Side-chain requirements of an antibody Fv designed against a DUF1508 domain-containing protein

The target was a DUF1508 domain-containing protein from Hyphomicrobiales, represented by the sequence: MVSMIVFKPNPHALRVTPSAKEPGRFDWSIARDGVVVRQSVRSFGSEGASEADGDVAFREITARWQSAR

The starting antibody Fv, with VH and VL each numbered sequentially, was: VH: EVQLVQSGAEVKKPGSSVKVSCKASGYTSTSTRISWVRQAPGQGLEWMGVIIPRSGSTNYAQKFQGRVTITADESTSTAYMELSSLRSEDTAVYYCARREGIQSQALAYWGQGTLVTVSS VL: NFMLTQPHSVSESPGKTVTISCTRSSGSITIYYVQWYQQRPGSAPTTVIYEYDKRPSGVPDRFSGSIDSSSNSASLTISGLKTEDEADYYCQSLESFFGPIVFGGGTKLTVL

Structure prediction before any mutation:
């Protein structure tokens, strides 16, 4: 019987929320299987800017996670 | 269930602008985002840009940067796409489509499409 | 920037199986999900597969999706082909969460 490697979907999720510390600005976080593993170190002036910064981190953490498997 | 209803077909002259509306019914989430996608006759789907209605944040495809403006009015649950400096190659069906947030990567709901014809 | 490449057309007989490929030109296909849309003539696209291999409610289980990380590709497989499956099919993925959203060039499926 030939073993098939079951593909596991990327477990990371990016979230952008209004900053509690800096009203009118936005933070991001990345969860792995629902547990936060990375957060923005600064806030952003728009939802889109925060999402773009978080997306870079999302790609990095996903790539490292896939390499370590 | 979410429904997206778009404004009616338009015939435009080259050099003019068109503004297409997209009214959503059903619930509104803070992470909702509306994309505009067009399809020229016999051609494929082409993404134009996105808006997050809650904040007004937008991102536009480079091809349309400077010609497209996407806006939203949360009080009427309506998004708008305006394309300026129209050319004959802008003749297409224009769709609005909705994603439910950052991680919902599918365009889960589509409007019926709006035919915009650009001719002299 | 990347492209998603699909065959321009595929055809097969009723009752048979067809597979439509979608190859990502750069960046790993495993980072962002792949979706598949069906578009019948005169209609808006509808989702038949999301998140690589999941079916929305109402989509028959003869539609399935898969990926192959070694070829950097996704596939839509339709078994037990029916004449109502005749449509255009588009794959889709992301360059980033806030866009661009990238579509494949589309595949015309003919059921003869």
């Amino acid at each position: 019987m030939v073993s098939m490697i079951v593909f596991k979907p990327n477990p990371h999720a990016l979230r952008v929320t209004p900053s509690a510390k800096e009203p009118g600005r936005f933070d991001w976080s990345i969860a792995r299987d629902g547990v936060v593993v990375r957060q923005s170190v600064r806030s952003f002036g728009s939802e889109g800017a925060s999402e773009a910064d978080g997306d870079v981190a999302f790609r990095e953490i996903t790539a490292r996670w896939q390499s370590a498997r | 269930e979410v429904q997206l209803v778009q404004s009616g077909a338009e015939v435009k002259k080259p050099g003019s602008s068109v503004k297409v509306s997209c009214k959503a019914s059903g619930y509104t989430s803070t992470s909702t985002r509306i994309s505009w996608v067009r399809q020229a006759p016999g051609q494929g789907l082409e993404w134009m840009g996105v808006i997050i209605p809650r904040s007004g944040s937008t991102n536009y495809a480079q091809k349309f940067q400077g010609r497209v403006t996407i806006t939203a009015d949360e009080s009427t649950s309506t998004a708008y796409m305006e394309l300026s400096s129209l050319r004959s190659e802008d003749t297409a069906v224009y769709y609005c489509a909705r994603r439910e947030g950052i991680q919902s990567q599918a365009l889960a709901y589509w409007g019926q499409g709006t035919l915009v014809t650009v001719s002299s | 920037n990347f492209m998603l490449t699909q065959p321009h057309s595929v055809s097969e007989s009723p009752g048979k199986t067809v597979t439509i490929s979608c190859t990502r030109s750069s960046g790993s296909i495993t980072i962002y999900y792949v979706q598949w849309y069906q578009q019948r003539p005169g209609s808006a696209p509808t989702t038949v597969i999301y998140e690589y291999d999941k079916r929305p409610s109402g989509v028959p289980d003869r539609f399935s999706g898969s990926i192959d990380s070694s070829s950097n590709s996704a596939s839509l497989t339709i078994s037990g082909l029916k004449t109502e499956d005749e449509a255009d099919y588009y794959c889709q993925s992301l360059e980033s969460f806030f866009g661009p959203i990238v579509f494949g060039g589309g595949t015309k499926l003919t059921v003869l």

All structures were predicted, and the effect of each substitution was inferred from a model's assessment of the interface rather than measured.

The first step combined VH Ser57Glu, in CDR-H2, with VL Ser96Lys, in CDR-L3, and the predicted effect was positive. VH Ser57 had only grazed target Ser46, Glu47 and Gly48, whereas the longer glutamate formed hydrogen bonds to Ser46 and the backbone of Gly48. VL Ser96 had made slight contact with target Asp55 and Arg59, and the lysine placed a positive charge near that arginine. The new hydrogen bonds seemed the likelier source of the gain, but neither substitution was tested alone. Both entered the template, the best design so far, on which the next step was built.

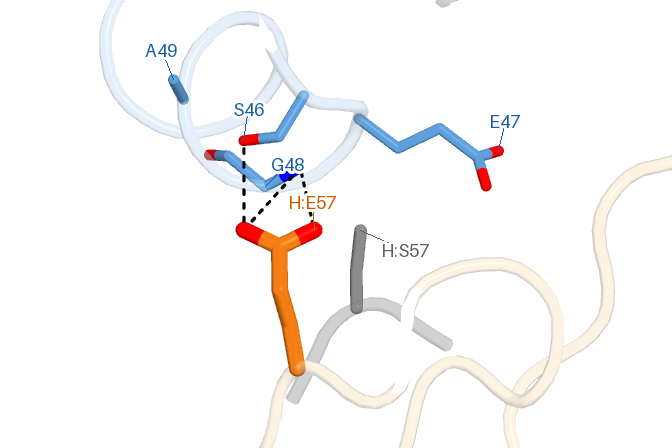
VH Ser57Glu beside target Ser46, Glu47 and Gly48, with the old side chain in gray, the new one in orange and target residues in blue. Here and below, any dashes link polar atoms that lie close in one sampled model; the text counts only contacts that most of the models share.

The second step paired VH Arg33Tyr, in CDR-H1, with VL Thr30Leu, in CDR-L1, and the modelled interaction became much weaker. VH Arg33 had formed a salt bridge with target Glu51, a helical residue that the neutral tyrosine scarcely reached. At VL position 30, hydrogen bonds to target Gln66 gave way to packing against Phe7 and Gln66 and a backbone hydrogen bond to target Asn10. Loss of the charge pair was a plausible cause, although this step could not separate the two substitutions. Neither was kept.

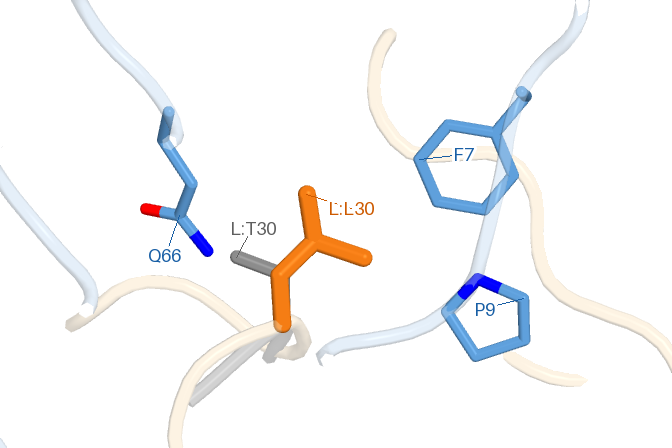
VL Thr30Leu with target Phe7, Pro9 and Gln66.

In the third step, VH Ser104Asn in CDR-H3 made the Fv more likely to bind, by the model. Neither serine nor asparagine held a steady contact with the target. The neighbouring VH Gln103, however, gained a hydrogen bond to the backbone of target Leu14, in a strand, which suggested that the asparagine acted indirectly by adjusting the loop. It was added to the template.

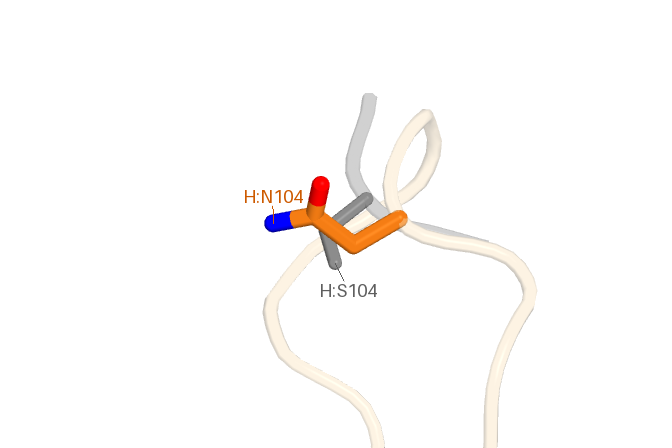
VH Ser104Asn, with no target residue near enough to be drawn.

The fourth step, VL Ser28Ile in CDR-L1, left the modelled interaction about the same. Both side chains merely brushed target Gln66, so the larger hydrophobic group apparently found little surface to bury. The template kept its serine.

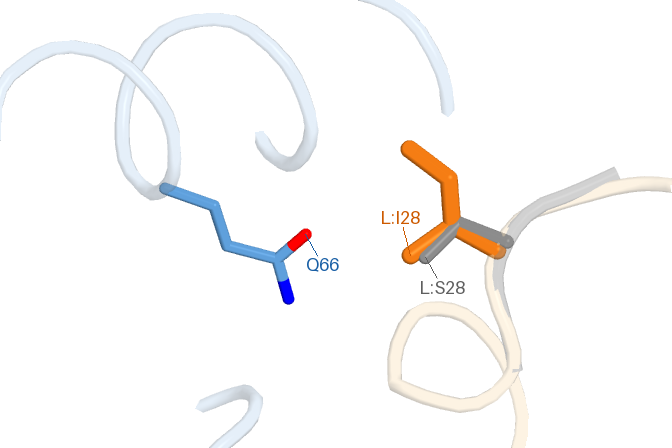
VL Ser28Ile with target Gln66.

The fifth step introduced VL Tyr32Gly, also in CDR-L1, with a strongly negative predicted effect. The tyrosine had hydrogen-bonded to target Asp55 and Arg59 while lying against Phe58 and Arg59, its ring and hydroxyl suiting a helical face that mixed aromatic and charged groups. With glycine, the model could not place the Fv reliably on the target, so no new contacts could be described. The tyrosine appeared to be an anchor and was retained.

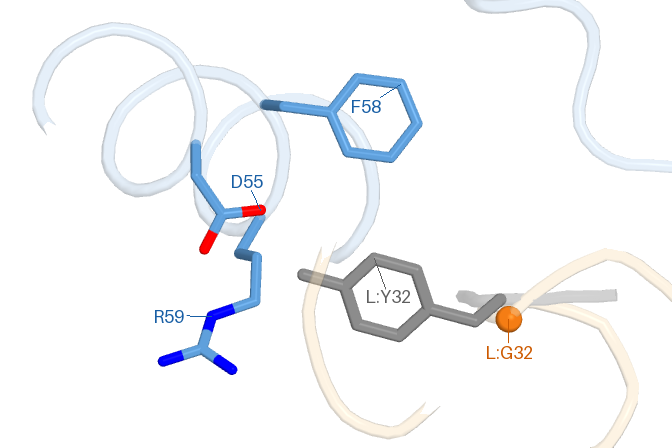
VL Tyr32Gly with target Asp55, Phe58 and Arg59.

With VH Ile52Arg in CDR-H2, the sixth step, the modelled interaction became stronger. The isoleucine had made only marginal contact with target Glu47 and Glu51, whereas the arginine joined VH Arg33 in forming a salt bridge to Glu51. Elsewhere, VH Ile102 gained packing against target Arg15, and VH Glu57 lost its hydrogen bonds to target Ser46 and Gly48. A long, positive side chain facing this acidic patch seemed to outweigh that loss, and VH Arg52 was carried forward.

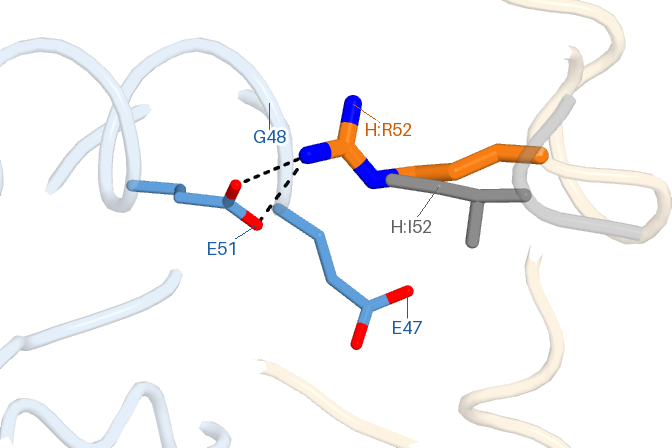
VH Ile52Arg with target Glu47, Gly48 and Glu51.

The seventh step joined VH Gln103His, in CDR-H3, to VL Tyr52Lys, in CDR-L2, and by the model the Fv was much less likely to bind. The glutamine had rested against target Ala13 and hydrogen-bonded to the Leu14 backbone, while the histidine lay against Arg15 instead. VL Tyr52 had packed against target Pro9, a common pairing of rings, but the lysine found no stable partner. The pose shifted, separating VH Ile102 from target Leu14 and VL Thr30 from target Pro9. Either substitution, or both, could have been responsible, and the template was unchanged.

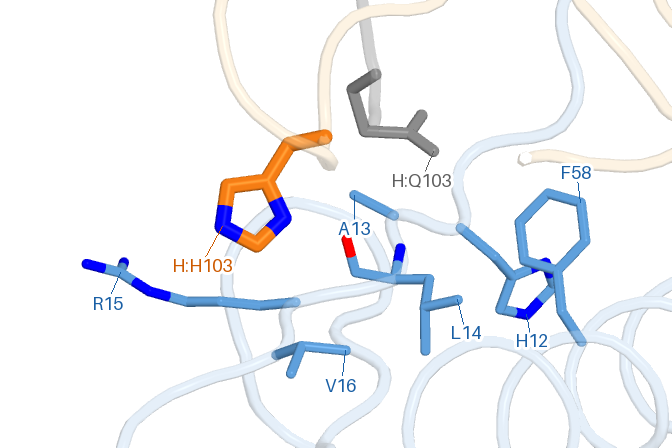
VH Gln103His with target His12 to Val16 and Phe58.

In the eighth step, VH Ile102Leu in CDR-H3 greatly weakened the modelled interaction. The isoleucine had fitted against target Leu14, Arg15 and Val16 on the strand and Glu51 on the helix. Leucine kept only a glancing contact with Leu14. Because these side chains share their size and differ in branching, the site appeared to depend on shape as well as hydrophobicity. Isoleucine was retained.

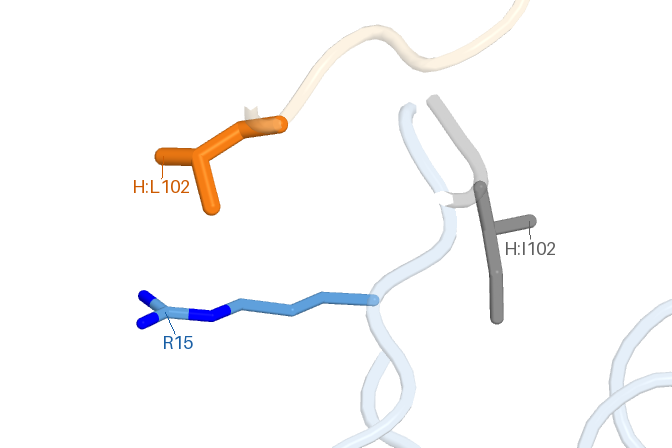
VH Ile102Leu with target Arg15, the previous binder superimposed on the new pose.

The ninth step was VL Lys96Arg in CDR-L3, and its predicted effect was neutral. The arginine added packing against target Asp55 and Arg59 but, like the lysine, held a positive charge close to Arg59. VL Thr30 meanwhile lost contact with target Pro9. These changes may have offset one another or simply mattered little, and lysine stayed in the template.

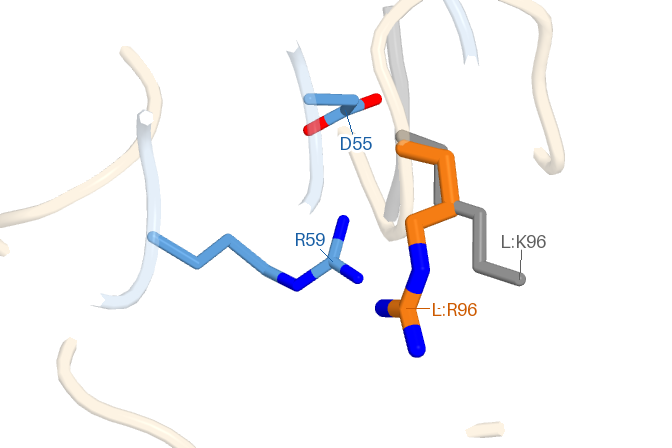
VL Lys96Arg with target Asp55 and Arg59.

For the tenth step, VL Phe98Tyr in CDR-L3, the predicted effect was strongly negative. The tyrosine packed against target Glu51, which the phenylalanine had only skimmed in the template, and new contacts appeared from VH Arg52, VH Glu57 and VL Tyr33. However, VH Ile102 lost its packing with target Leu14, Val16 and Glu51. Accommodating the added hydroxyl probably displaced that isoleucine, at a cost the new contacts did not repay. The substitution was discarded.

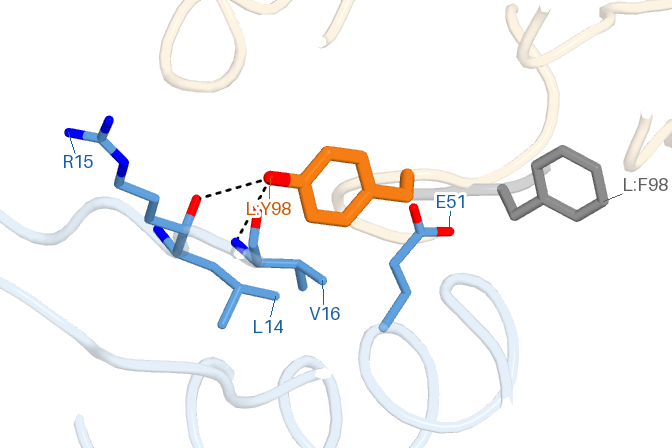
VL Phe98Tyr with target Leu14, Arg15, Val16 and Glu51.

After VL Thr30Val in CDR-L1, the eleventh step, the Fv was about as likely to bind as before, by the model. Threonine had contacted target Pro9 and hydrogen-bonded to Gln66. Valine, similar in shape but without the hydroxyl, packed against Gln66 and made a backbone hydrogen bond to target Asn10. Nearby, VL Ser28 gained a hydrogen bond to target Gln66, and VL Ile31 gained packing with target Arg59 and Thr62. The loop thus seemed able to exchange one set of contacts for another. The template kept threonine.

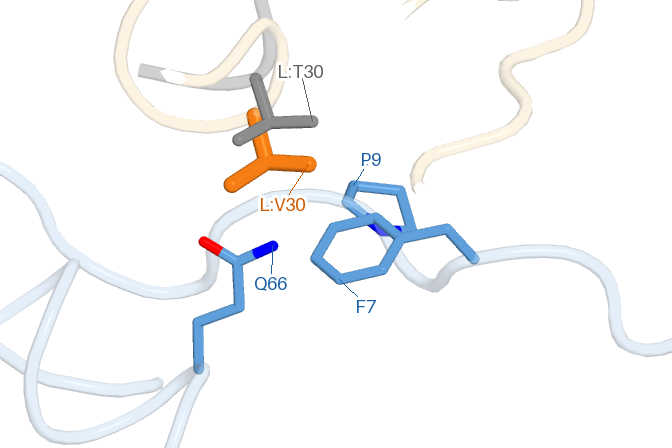
VL Thr30Val with target Phe7, Pro9 and Gln66.

The twelfth step, VH Ile102Lys, made the modelled interaction far weaker. Of the isoleucine's contacts with target Leu14, Arg15, Val16 and Glu51, the lysine preserved only that with Arg15, where it brought like charges together. Repulsion may have contributed, but uncharged leucine had also fared poorly, so loss of the close fit was the explanation common to both. The template was left as it was.

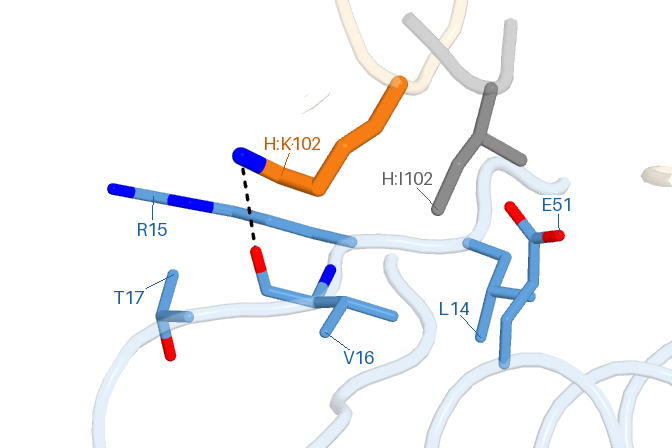
VH Ile102Lys with target Leu14 to Thr17 and Glu51.

In the thirteenth step, VH Gln103Tyr had a large negative predicted effect. The glutamine's packing against target Ala13 and its hydrogen bond to the Leu14 backbone disappeared, and the tyrosine made no lasting contact in their place. The adjacent VH Ile102 also came away from target Leu14 and Glu51. The bulky ring probably could not lie along the strand as the slender amide had, disturbing its neighbour as well. Glutamine was kept.

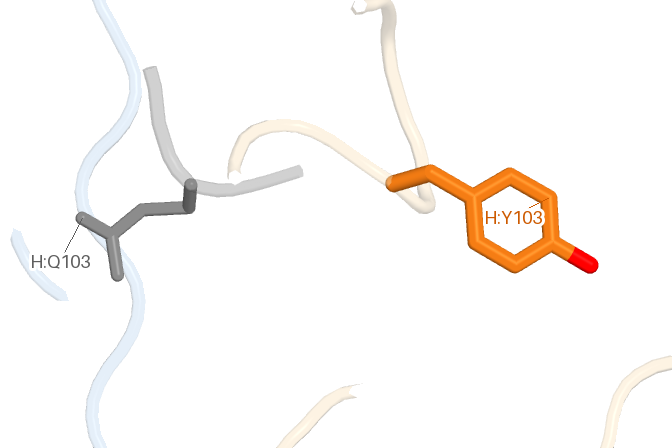
VH Gln103Tyr, with the previous binder superimposed on the new pose and no target residue near enough to be drawn.

The fourteenth step introduced VL Thr30Leu alone, and the modelled interaction was essentially unchanged. Packing against target Gln66 replaced the threonine's hydrogen bond to that residue and its contact with target Pro9. As with valine, the hydroxyl appeared dispensable. This pointed to VH Arg33Tyr as the main cause of the decline in the second step, although the template had changed in the meantime. The leucine was not adopted.

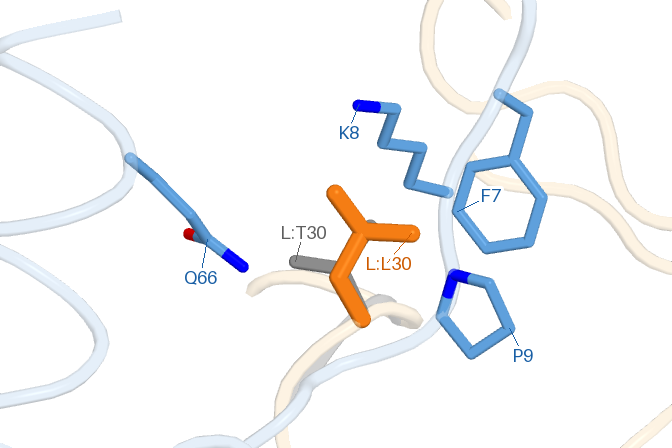
VL Thr30Leu with target Phe7, Lys8, Pro9 and Gln66.

The fifteenth step combined the reversion VH Arg52Ile with VH Gln103Thr, and the model judged the Fv far less likely to bind. The isoleucine lay against target Glu47 but could not form the salt bridge to Glu51. The shorter threonine still touched target Ala13 but lacked the hydrogen bond to the Leu14 backbone. VH Ile102 also lost contact with target Glu51, and the return of the hydrogen bonds from VH Glu57 to target Ser46 and Gly48 did not compensate. The sixth step suggested that the reversion explained part of the decline, but the threonine's share was not isolated. Neither substitution was kept.

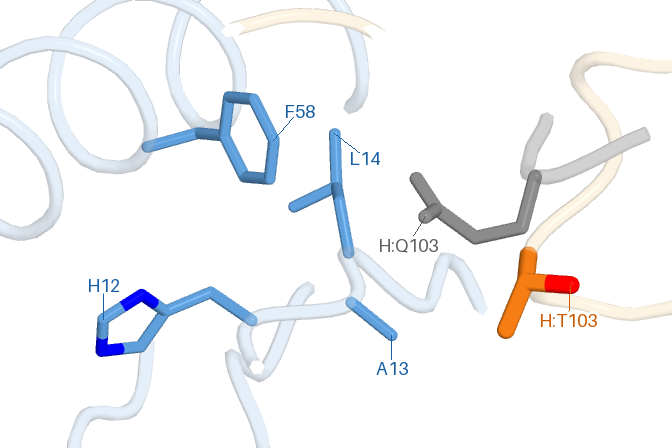
VH Gln103Thr with target His12, Ala13, Leu14 and Phe58.

The best design overall was therefore the template established in the sixth step, carrying VH Ile52Arg, VH Ser57Glu, VH Ser104Asn and VL Ser96Lys. Its interface was predicted with confidence, and its modelled interaction was much stronger than that of the starting Fv. Its sequence was: VH: EVQLVQSGAEVKKPGSSVKVSCKASGYTSTSTRISWVRQAPGQGLEWMGVIRPRSGETNYAQKFQGRVTITADESTSTAYMELSSLRSEDTAVYYCARREGIQNQALAYWGQGTLVTVSS VL: NFMLTQPHSVSESPGKTVTISCTRSSGSITIYYVQWYQQRPGSAPTTVIYEYDKRPSGVPDRFSGSIDSSSNSASLTISGLKTEDEADYYCQSLEKFFGPIVFGGGTKLTVL

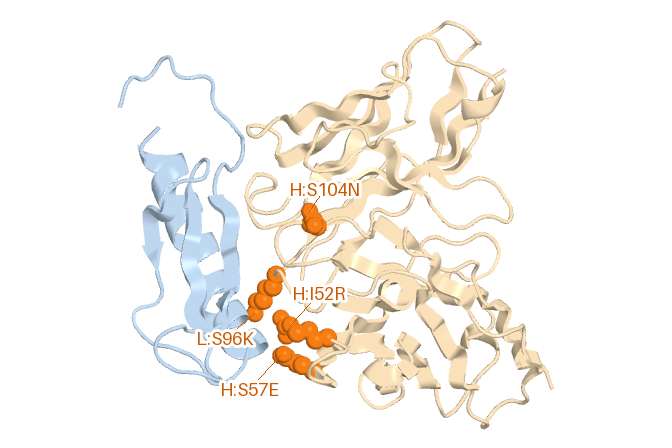
The whole final complex, with the target in pale blue, the Fv in pale orange and the side chains that differ from the start as orange spheres.

Taken together, the predictions favored a binder that engaged the target's helical face and the adjacent strand at once. On the helix, they favored arginines at VH positions 33 and 52 to pair with target Glu51, and tyrosine at VL position 32 against target Asp55, Phe58 and Arg59. VL Ile31 and VL Phe97 also covered target Phe58, although neither was varied. Along the strand, the preference was for the beta-branched isoleucine at VH position 102 and for glutamine at VH position 103, which reached the backbone of target Leu14, apparently with indirect help from VH Asn104. VL positions 28, 30 and 96 tolerated the alternatives tried, and the separate value of VH Glu57 and VL Lys96 remained unresolved.

The predictions disfavored removing the VL Tyr32 side chain, giving up a salt bridge to target Glu51, or altering the shape of VH Ile102 or VH Gln103. Even a conservative change nearby, such as a hydroxyl added to VL Phe98, was unfavorable in the model when its new contacts came at the expense of the fit between CDR-H3 and the target strand.